Designing a minibinder for a 4'-phosphopantetheinyl transferase

The target is a 4'-phosphopantetheinyl transferase superfamily protein from an Oscillospiraceae bacterium. Its site combines a helical surface with neighbouring loop and strand residues.

Target sequence: MIKYIFDIKDLSEADYKHYLENMADLRRKKVSRLKLKADKYRTVSGEMLVKQHFGEDSIIEIGEKGKPFLVNKKGEFSVSHSGSYVLLSVSDEKTGADIECIRPLRESLIKKICTPEEAVYVEASDEFDKNIRLLLIWTFKEAYFKYLGTGIGNFKSVSYFDESIKREKKVTESFVYHIIYSI

Starting binder: LNPGFLIRRWEKGDKIFFHIYNPERNKSVDLVHWKGLWLVFTDEGKLRIFPRLSDALRFIQRYLS

Predicted complex (target, then binder):
Amino acid sequence: MIKYIFDIKDLSEADYKHYLENMADLRRKKVSRLKLKADKYRTVSGEMLVKQHFGEDSIIEIGEKGKPFLVNKKGEFSVSHSGSYVLLSVSDEKTGADIECIRPLRESLIKKICTPEEAVYVEASDEFDKNIRLLLIWTFKEAYFKYLGTGIGNFKSVSYFDESIKREKKVTESFVYHIIYSI
Amino acid sequence: LNPGFLIRRWEKGDKIFFHIYNPERNKSVDLVHWKGLWLVFTDEGKLRIFPRLSDALRFIQRYLS
Repeated sequence: MIKYIFDIKDLSEADYKHYLENMADLRRKKVSRLKLKADKYRTVSGEMLVKQHFGEDSIIEIGEKGKPFLVNKKGEFSVSHSGSYVLLSVSDEKTGADIECIRPLRESLIKKICTPEEAVYVEASDEFDKNIRLLLIWTFKEAYFKYLGTGIGNFKSVSYFDESIKREKKVTESFVYHIIYSI
Repeated sequence: LNPGFLIRRWEKGDKIFFHIYNPERNKSVDLVHWKGLWLVFTDEGKLRIFPRLSDALRFIQRYLS
């Protein structure tokens, strides 16, 4: 498993134009419909990262469940972005990745996604760490369902404390991420 | 428990919480008494559940040491 983290503030306008012009037509149309420059830059940065790893001749398309895939190359990847950050995970087998900028999450999310034990875990901390614990659970579950490739499932059907689910996680000043690489 | 461990205790609703920290190793756990059970959350993100406090404390002593 290999990972890349990129800040879209480092994407030059020349690189933006290059990767946009060399995207598959359906993907480029999707980018053209995005209203915010930052959303365009996040999507095009994802294209750049994939091509930098797999080769500039890579063809990337959108699958039926919205997960991008390589048409002409072997390998699995997952892309996620939040704020200015783009995360790419690459694996020979399945992979799922999720990154979230640190921001307040609503308490109502706890009731929607947490198992009883996870809710206690979130509650067992102060307000700042409560938010970090919830982001850890959120990114874990998002990455898990991306790994499965089945679309959004019941978030309570998987436990953050399930040790059979192999993962990499990180907490920084700016973001939290999870990568799922084995079940 | 080792007298060098730092312990903070608070309550909320039907739960009693303990944060137990070993400054010598920079390791911690959260211990929670809830619904007659003792839940231990490690700083590595693991959960262990014990029916008896004595078993939870034995685990915590080994983990934090």

The binder has 65 residues, so every residue numbered above 100 belongs to the target. All structures and binding changes here are computed predictions, not measurements. Each variant is built from and compared with the reference, the best design so far.

Variant 1. Binder Lys15 pairs with target Glu123, Trp34 covers Pro116 and Val120, and Phe41 meets Val120, Tyr121 and Phe161. Would K15H+W34F+F41I bind more weakly or more strongly than the reference? Result: Much more weakly, the prediction says. No reliable binding arrangement emerges, so the loss cannot be traced to one mutation.

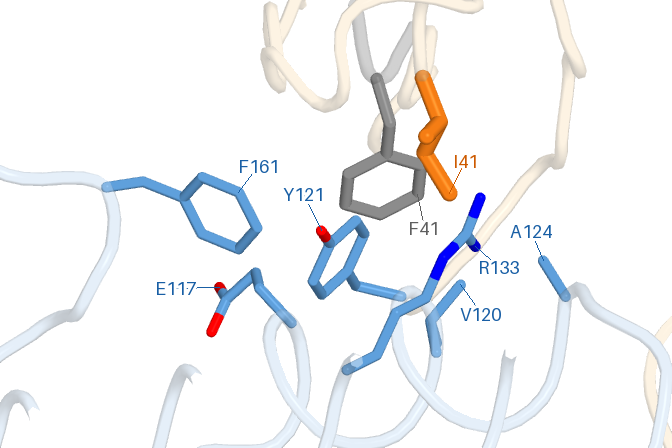
F41I near target Val120, Tyr121 and Phe161, with the old side chain gray, the new one orange and target residues blue. In every panel, a dashed line is a polar contact in that particular model; some don't hold up in repeat predictions, and the text doesn't count them.

Variant 2. Binder Lys12 rests against Glu123 near the like-charged Lys130, while Arg25 makes no lasting contact. Is K12R+R25T expected to keep, gain or lose binding? Result: It is expected to lose binding. Arg12 hydrogen-bonds to the backbone of Glu123 and Ser125, and Thr25 stays unengaged. These contacts do not explain the decline.

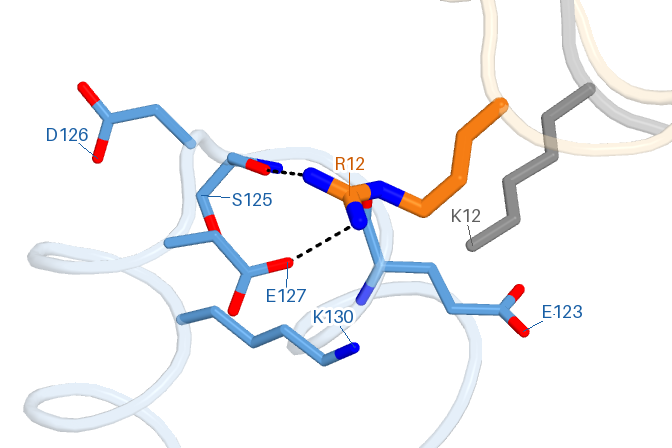
K12R beside target Glu123, Ser125 and Lys130.

Variant 3. Binder Lys15 and Asp30 form salt bridges with Glu123 and Arg133 respectively, and Val32 touches Val120. Is K15R+D30W+V32W better, worse or a tie? Result: Far worse, as modelled. The binder cannot be placed with confidence. Two bulky tryptophans may crowd the interface, and one replaces the charge partner of Arg133.

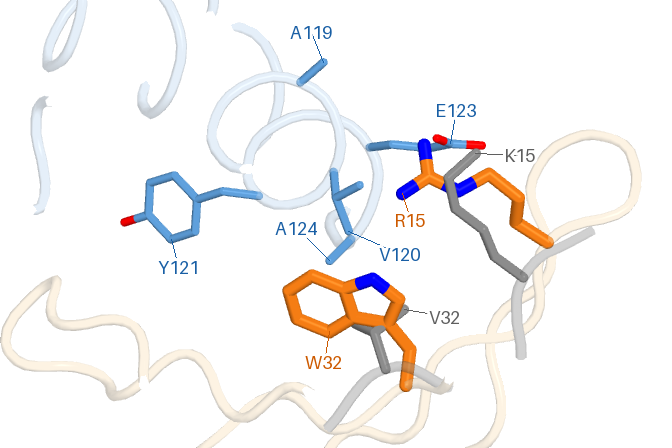
K15R+V32W laid onto the reference pose, near target Val120 and Glu123.

Variant 4. Binder Phe17 lies against Glu123 and Ala124, Trp34 against Pro116 and Val120, and Lys46 against Glu163. Does F17Y+W34F+K46R damage binding? Result: It does; predicted binding suffers. All three positions keep their partners, and Arg46 adds a salt bridge to Glu163. However, Lys15 loses its bridge to Glu123, which may outweigh that gain.

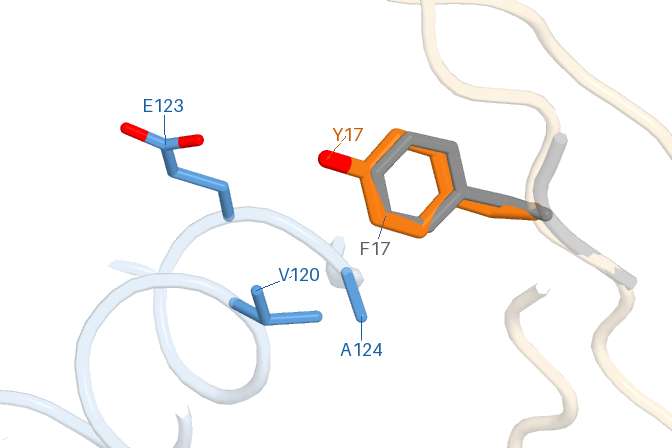
F17Y beside target Val120, Glu123 and Ala124.

Variant 5. Binder Leu37 has no regular target partner, and Glu44 hydrogen-bonds through its backbone to Lys169. Would L37K+E44Q weaken or strengthen binding? Result: Stronger binding is predicted, and this becomes the reference. Gln44 keeps the bond, and Lys37 stays unengaged. Trp10 gains contact with Ser125 and Trp34 with Glu117, while Lys15 and Val32 leave Val120. No clear cause for the improvement stands out.

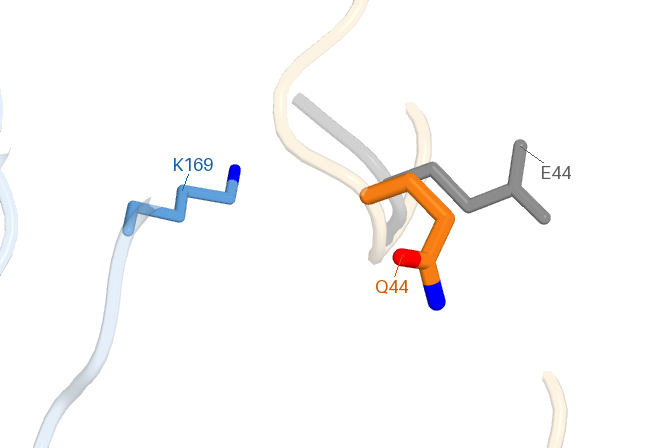
E44Q beside target Lys169.

Variant 6. Binder Lys12 sits near Lys130, and Phe17 rests on Glu123 and Ala124. Should K12Q+F17Y keep, gain or lose binding? Result: A large loss is expected. Gln12 only grazes Glu123, Tyr17 retains both partners, and Val32 regains Val120. The contacts leave the loss unexplained, though tyrosine also features in variant 4, so its hydroxyl may be unwelcome.

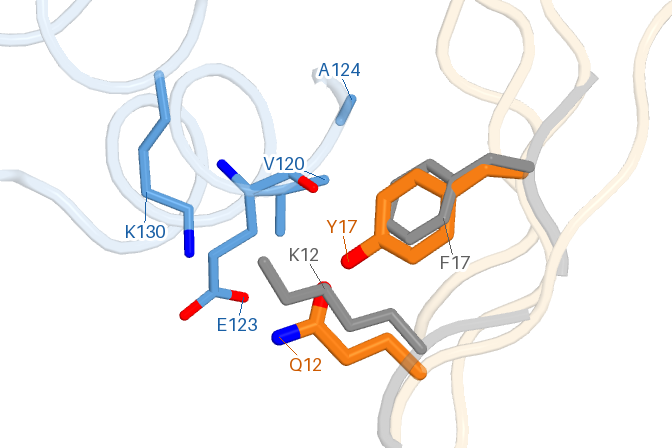
K12Q+F17Y near target Glu123, Ala124 and Lys130.

Variant 7. Binder Lys12 neighbours Lys130, Phe17 covers Glu123 and Ala124, and Gly45 brushes Tyr121, Tyr160, Phe161 and Lys169. Does K12A+F17E+G45K rate as better, worse or a tie? Result: Far worse in the prediction. No convincing complex forms. Glu17 may repel Glu123, and lysine may not fit where glycine sits.

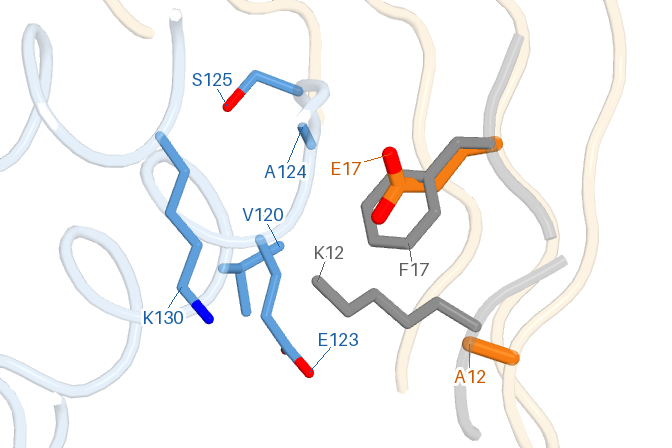
K12A+F17E laid onto the reference pose, near target Glu123, Ala124 and Lys130.

Variant 8. Binder Lys12 remains close to Lys130, while His19 and His33 lack steady target contacts. Does K12S+H19K+H33F harm binding? Result: It doesn't; predicted binding improves, and all three mutations enter the reference. Ser12 hydrogen-bonds to Glu123, Lys19 approaches the like-charged Arg133, and Phe33 stays unengaged. Lys15 and Val32 regain Val120, while the tryptophan contacts added in variant 5 disappear. Trading repulsion for a hydrogen bond at position 12 plausibly helps, but that mutation is not tested alone.

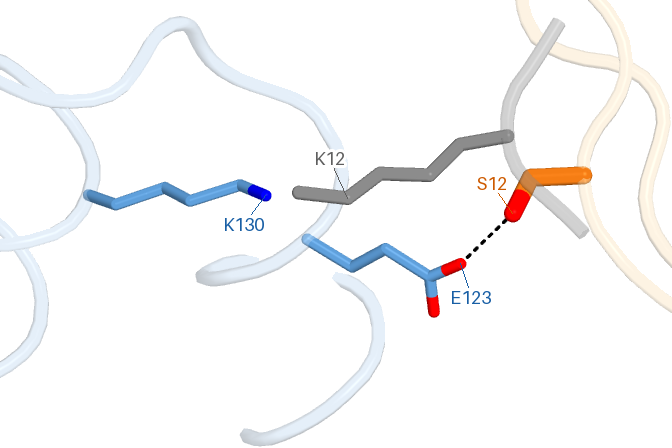
K12S beside target Glu123 and Lys130.

Variant 9. Binder Lys15 engages Val120 and Glu123, Lys46 touches Glu163, and Leu47 nestles against Glu117 and Phe161. Would K15L+K46R+L47Y be a weaker or stronger binder? Result: Much weaker, as computed. Its placement is uncertain. Leu15 cannot form a salt bridge, and Tyr47 may be too large for its space.

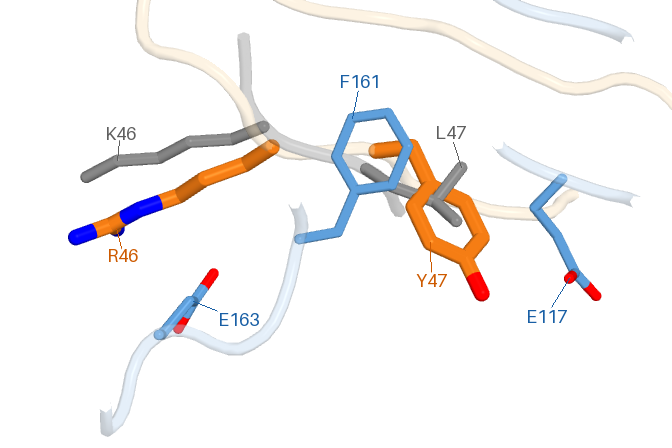
K46R+L47Y near target Glu117, Phe161 and Glu163.

Variant 10. Binder Phe17 contacts Glu123 and Ala124, and Lys19 lies near Arg133. Will F17D+K19G keep, gain or lose binding? Result: It is predicted to lose a great deal. No dependable pose appears. Any relief from repulsion by Arg133 is probably outweighed by replacing a ring with an acid beside Glu123, and glycine may also loosen the strand.

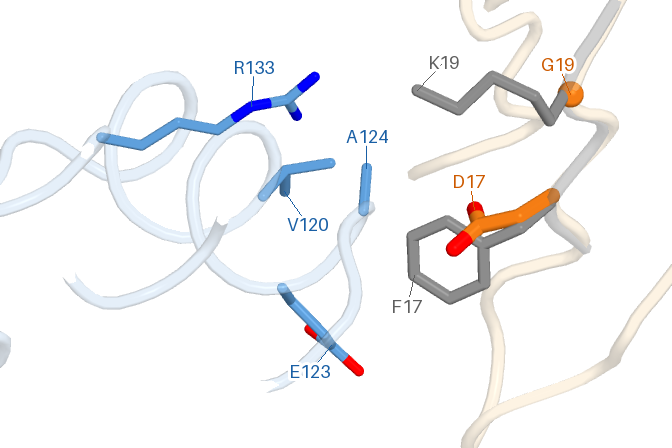
F17D+K19G laid onto the reference pose, near target Glu123, Ala124 and Arg133.

Variant 11. Binder Trp10 leans on Ala124, and Gly45 skims the patch around Tyr160 and Lys169. Which tag fits W10M+G45E: better, worse or tie? Result: Worse, by a wide predicted margin. Glu45 gains a hydrogen bond to Tyr160 and a salt bridge to Lys169, but Met10 disengages, Phe17 leaves Glu123 and Asp30 leaves Ala124. The new polar bonds apparently cannot offset poorer packing on the helix.

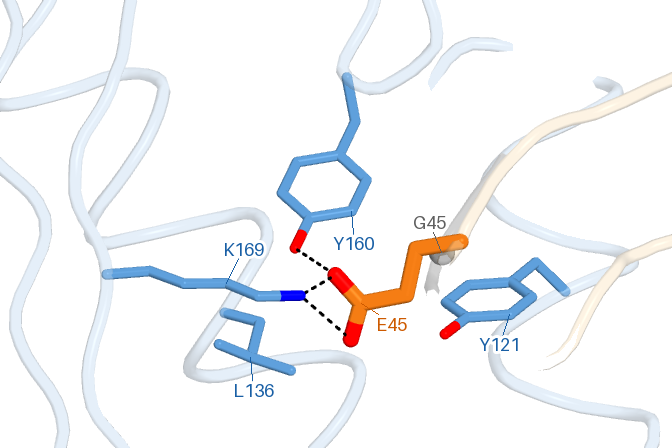
G45E near target Tyr121, Tyr160 and Lys169.

Variant 12. Binder Phe17 meets Glu123 and Ala124, and Leu47 meets Glu117 and Phe161. Does F17W+L47K impair binding? Result: It does; modelled binding falls sharply. The binder finds no credible placement. Tryptophan may be oversized, while Lys47, despite nearby Glu117, may bury a charge against Phe161.

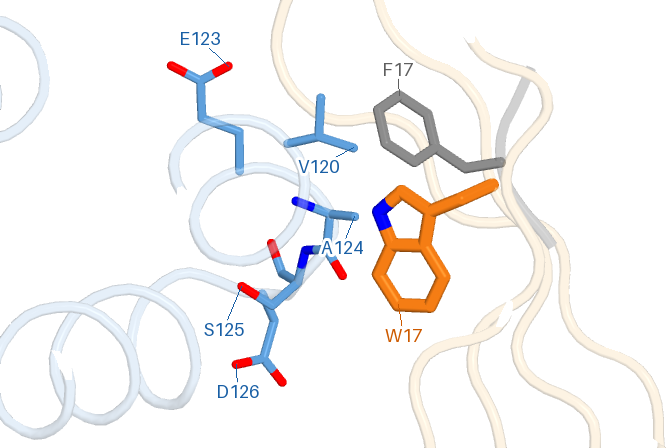
F17W beside target Val120, Glu123 and Ala124.

Variant 13. Binder Asp30 pairs with Arg133, while Lys46 touches Glu163 and Arg48 forms a salt bridge to it. Would D30N+K46I+R48P bind less tightly or more? Result: Less tightly, by prediction. Asn30 hydrogen-bonds to Arg133 and the Ala124 backbone, Ile46 still touches Glu163, and Pro48 disengages. Hydrogen bonds may only partly replace the lost salt bridges, and proline suits strands poorly.

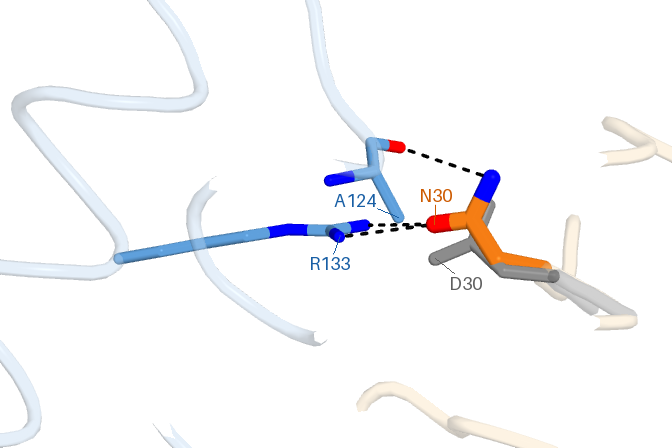
D30N beside target Ala124 and Arg133.

Variant 14. Binder Lys15 lies along Val120 and its charge partner Glu123, and the Gln44 backbone bonds to Lys169. Is K15R+Q44T likely to keep, gain or lose binding? Result: A heavy loss is predicted. The salt bridge and backbone bond survive, but Arg15 lacks lysine's packing and Val32 leaves Val120. This suggests that position 15 needs shape as well as charge, although Thr44 may contribute.

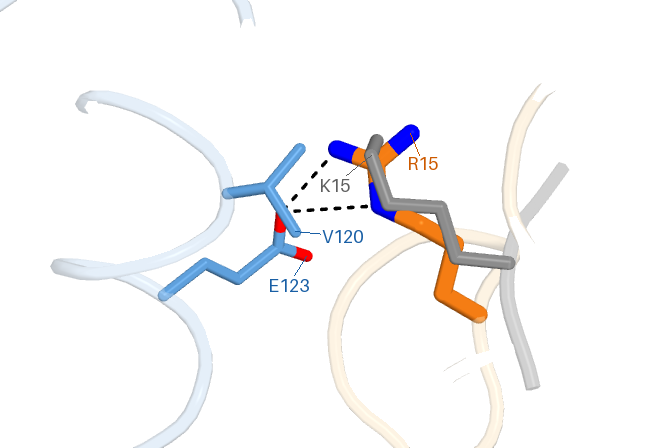
K15R beside target Val120 and Glu123.

Variant 15. Binder Asp30 pairs with Arg133 and Arg48 with Glu163, while Leu39 just reaches Glu117. Is D30G+L39M+R48S better, worse or tied? Result: Far worse, as computed. Met39 settles against Glu117, but Gly30 and Ser48 hold no target partner. The added packing seems a poor exchange for the salt bridges.

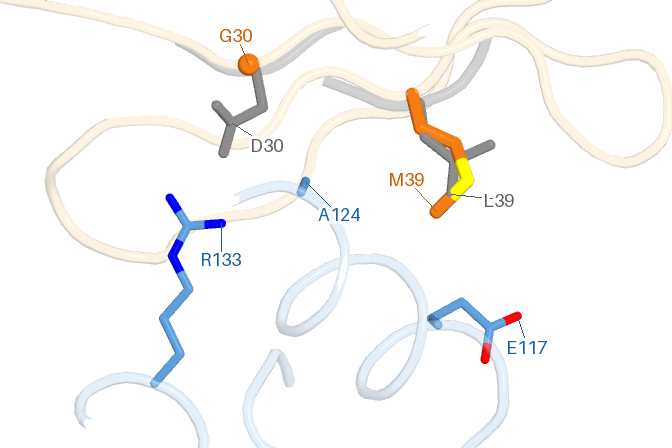
D30G+L39M near target Glu117, Ala124 and Arg133.

Variant 16. Binder Ser12 bonds to Glu123, Asp30 pairs with Arg133, and the Gln44 backbone bonds to Lys169. Does S12K+D30Y+Q44D hurt binding? Result: It does; expected binding drops steeply. Asp44 keeps the backbone bond, and Tyr30 spreads over Ala124, Ser125 and Arg133. Likely costs are the missing salt bridge and the return of Lys12 beside Lys130.

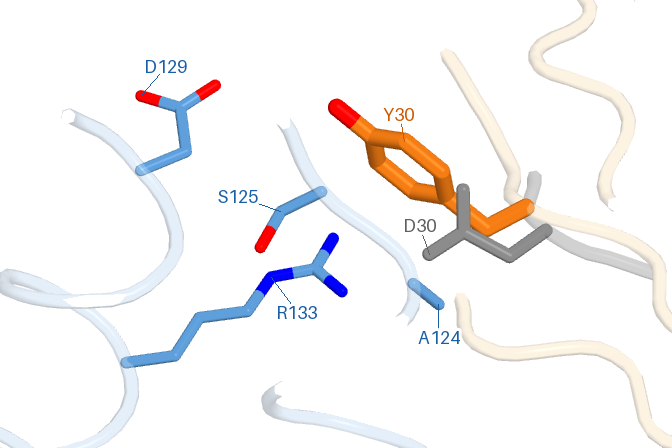
D30Y near target Ala124, Ser125 and Arg133.

Variant 17. Binder Lys15 contacts Val120 and pairs with Glu123, and Leu39 grazes Glu117. Would K15S+L39Y bind more weakly or more strongly? Result: Far more weakly, as modelled. Ser15 loses touch with the target, Tyr39 still only grazes Glu117, and Asp30 and Val32 lose their packing. Serine is probably too short to do lysine's job, and it lacks the charge.

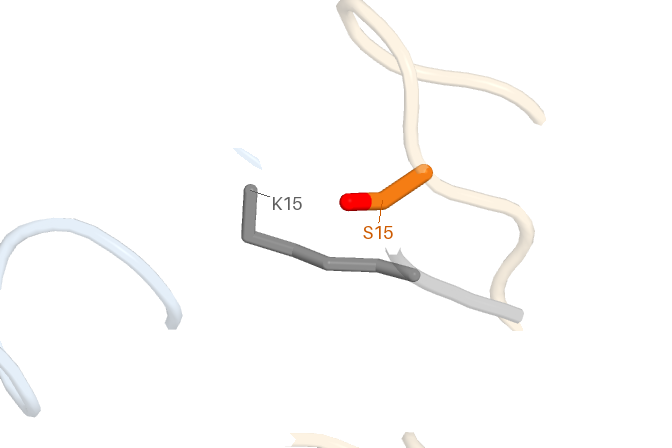
K15S with the reference binder laid onto the new pose and no target residue near enough to draw.

The best design is variant 8, which carries K12S+H19K+H33F+L37K+E44Q. It is predicted to bind far better than the start, with a confidently modelled interface.

Final binder: LNPGFLIRRWESGDKIFFKIYNPERNKSVDLVFWKGKWLVFTDQGKLRIFPRLSDALRFIQRYLS

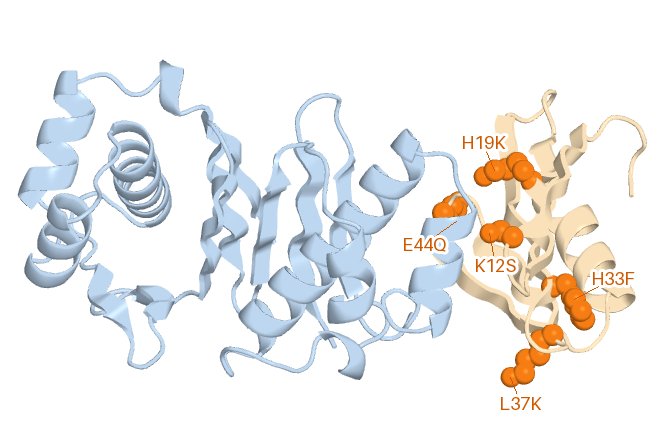
The final complex, with the target pale blue, the binder pale orange and side chains that differ from the start as orange spheres.

The predictions favor a binder whose strands lay hydrophobic side chains across the target: Trp10 and Phe17 at Ala124, Val32 and Trp34 at Val120, and Phe41 and Leu47 at Phe161. Around these, they favor complementary charges, with binder Lys15 facing Glu123, Asp30 facing Arg133 and Arg48 facing Glu163. A small polar residue appears to suit position 12, while position 44 reaches Lys169 through its backbone with several different side chains.

The predictions argue against acids or larger rings at binder position 17, replacing Lys15 even with arginine, and giving up established salt bridges or helix packing for new contacts elsewhere. Because every variant combines mutations, these preferences for individual positions remain inferences.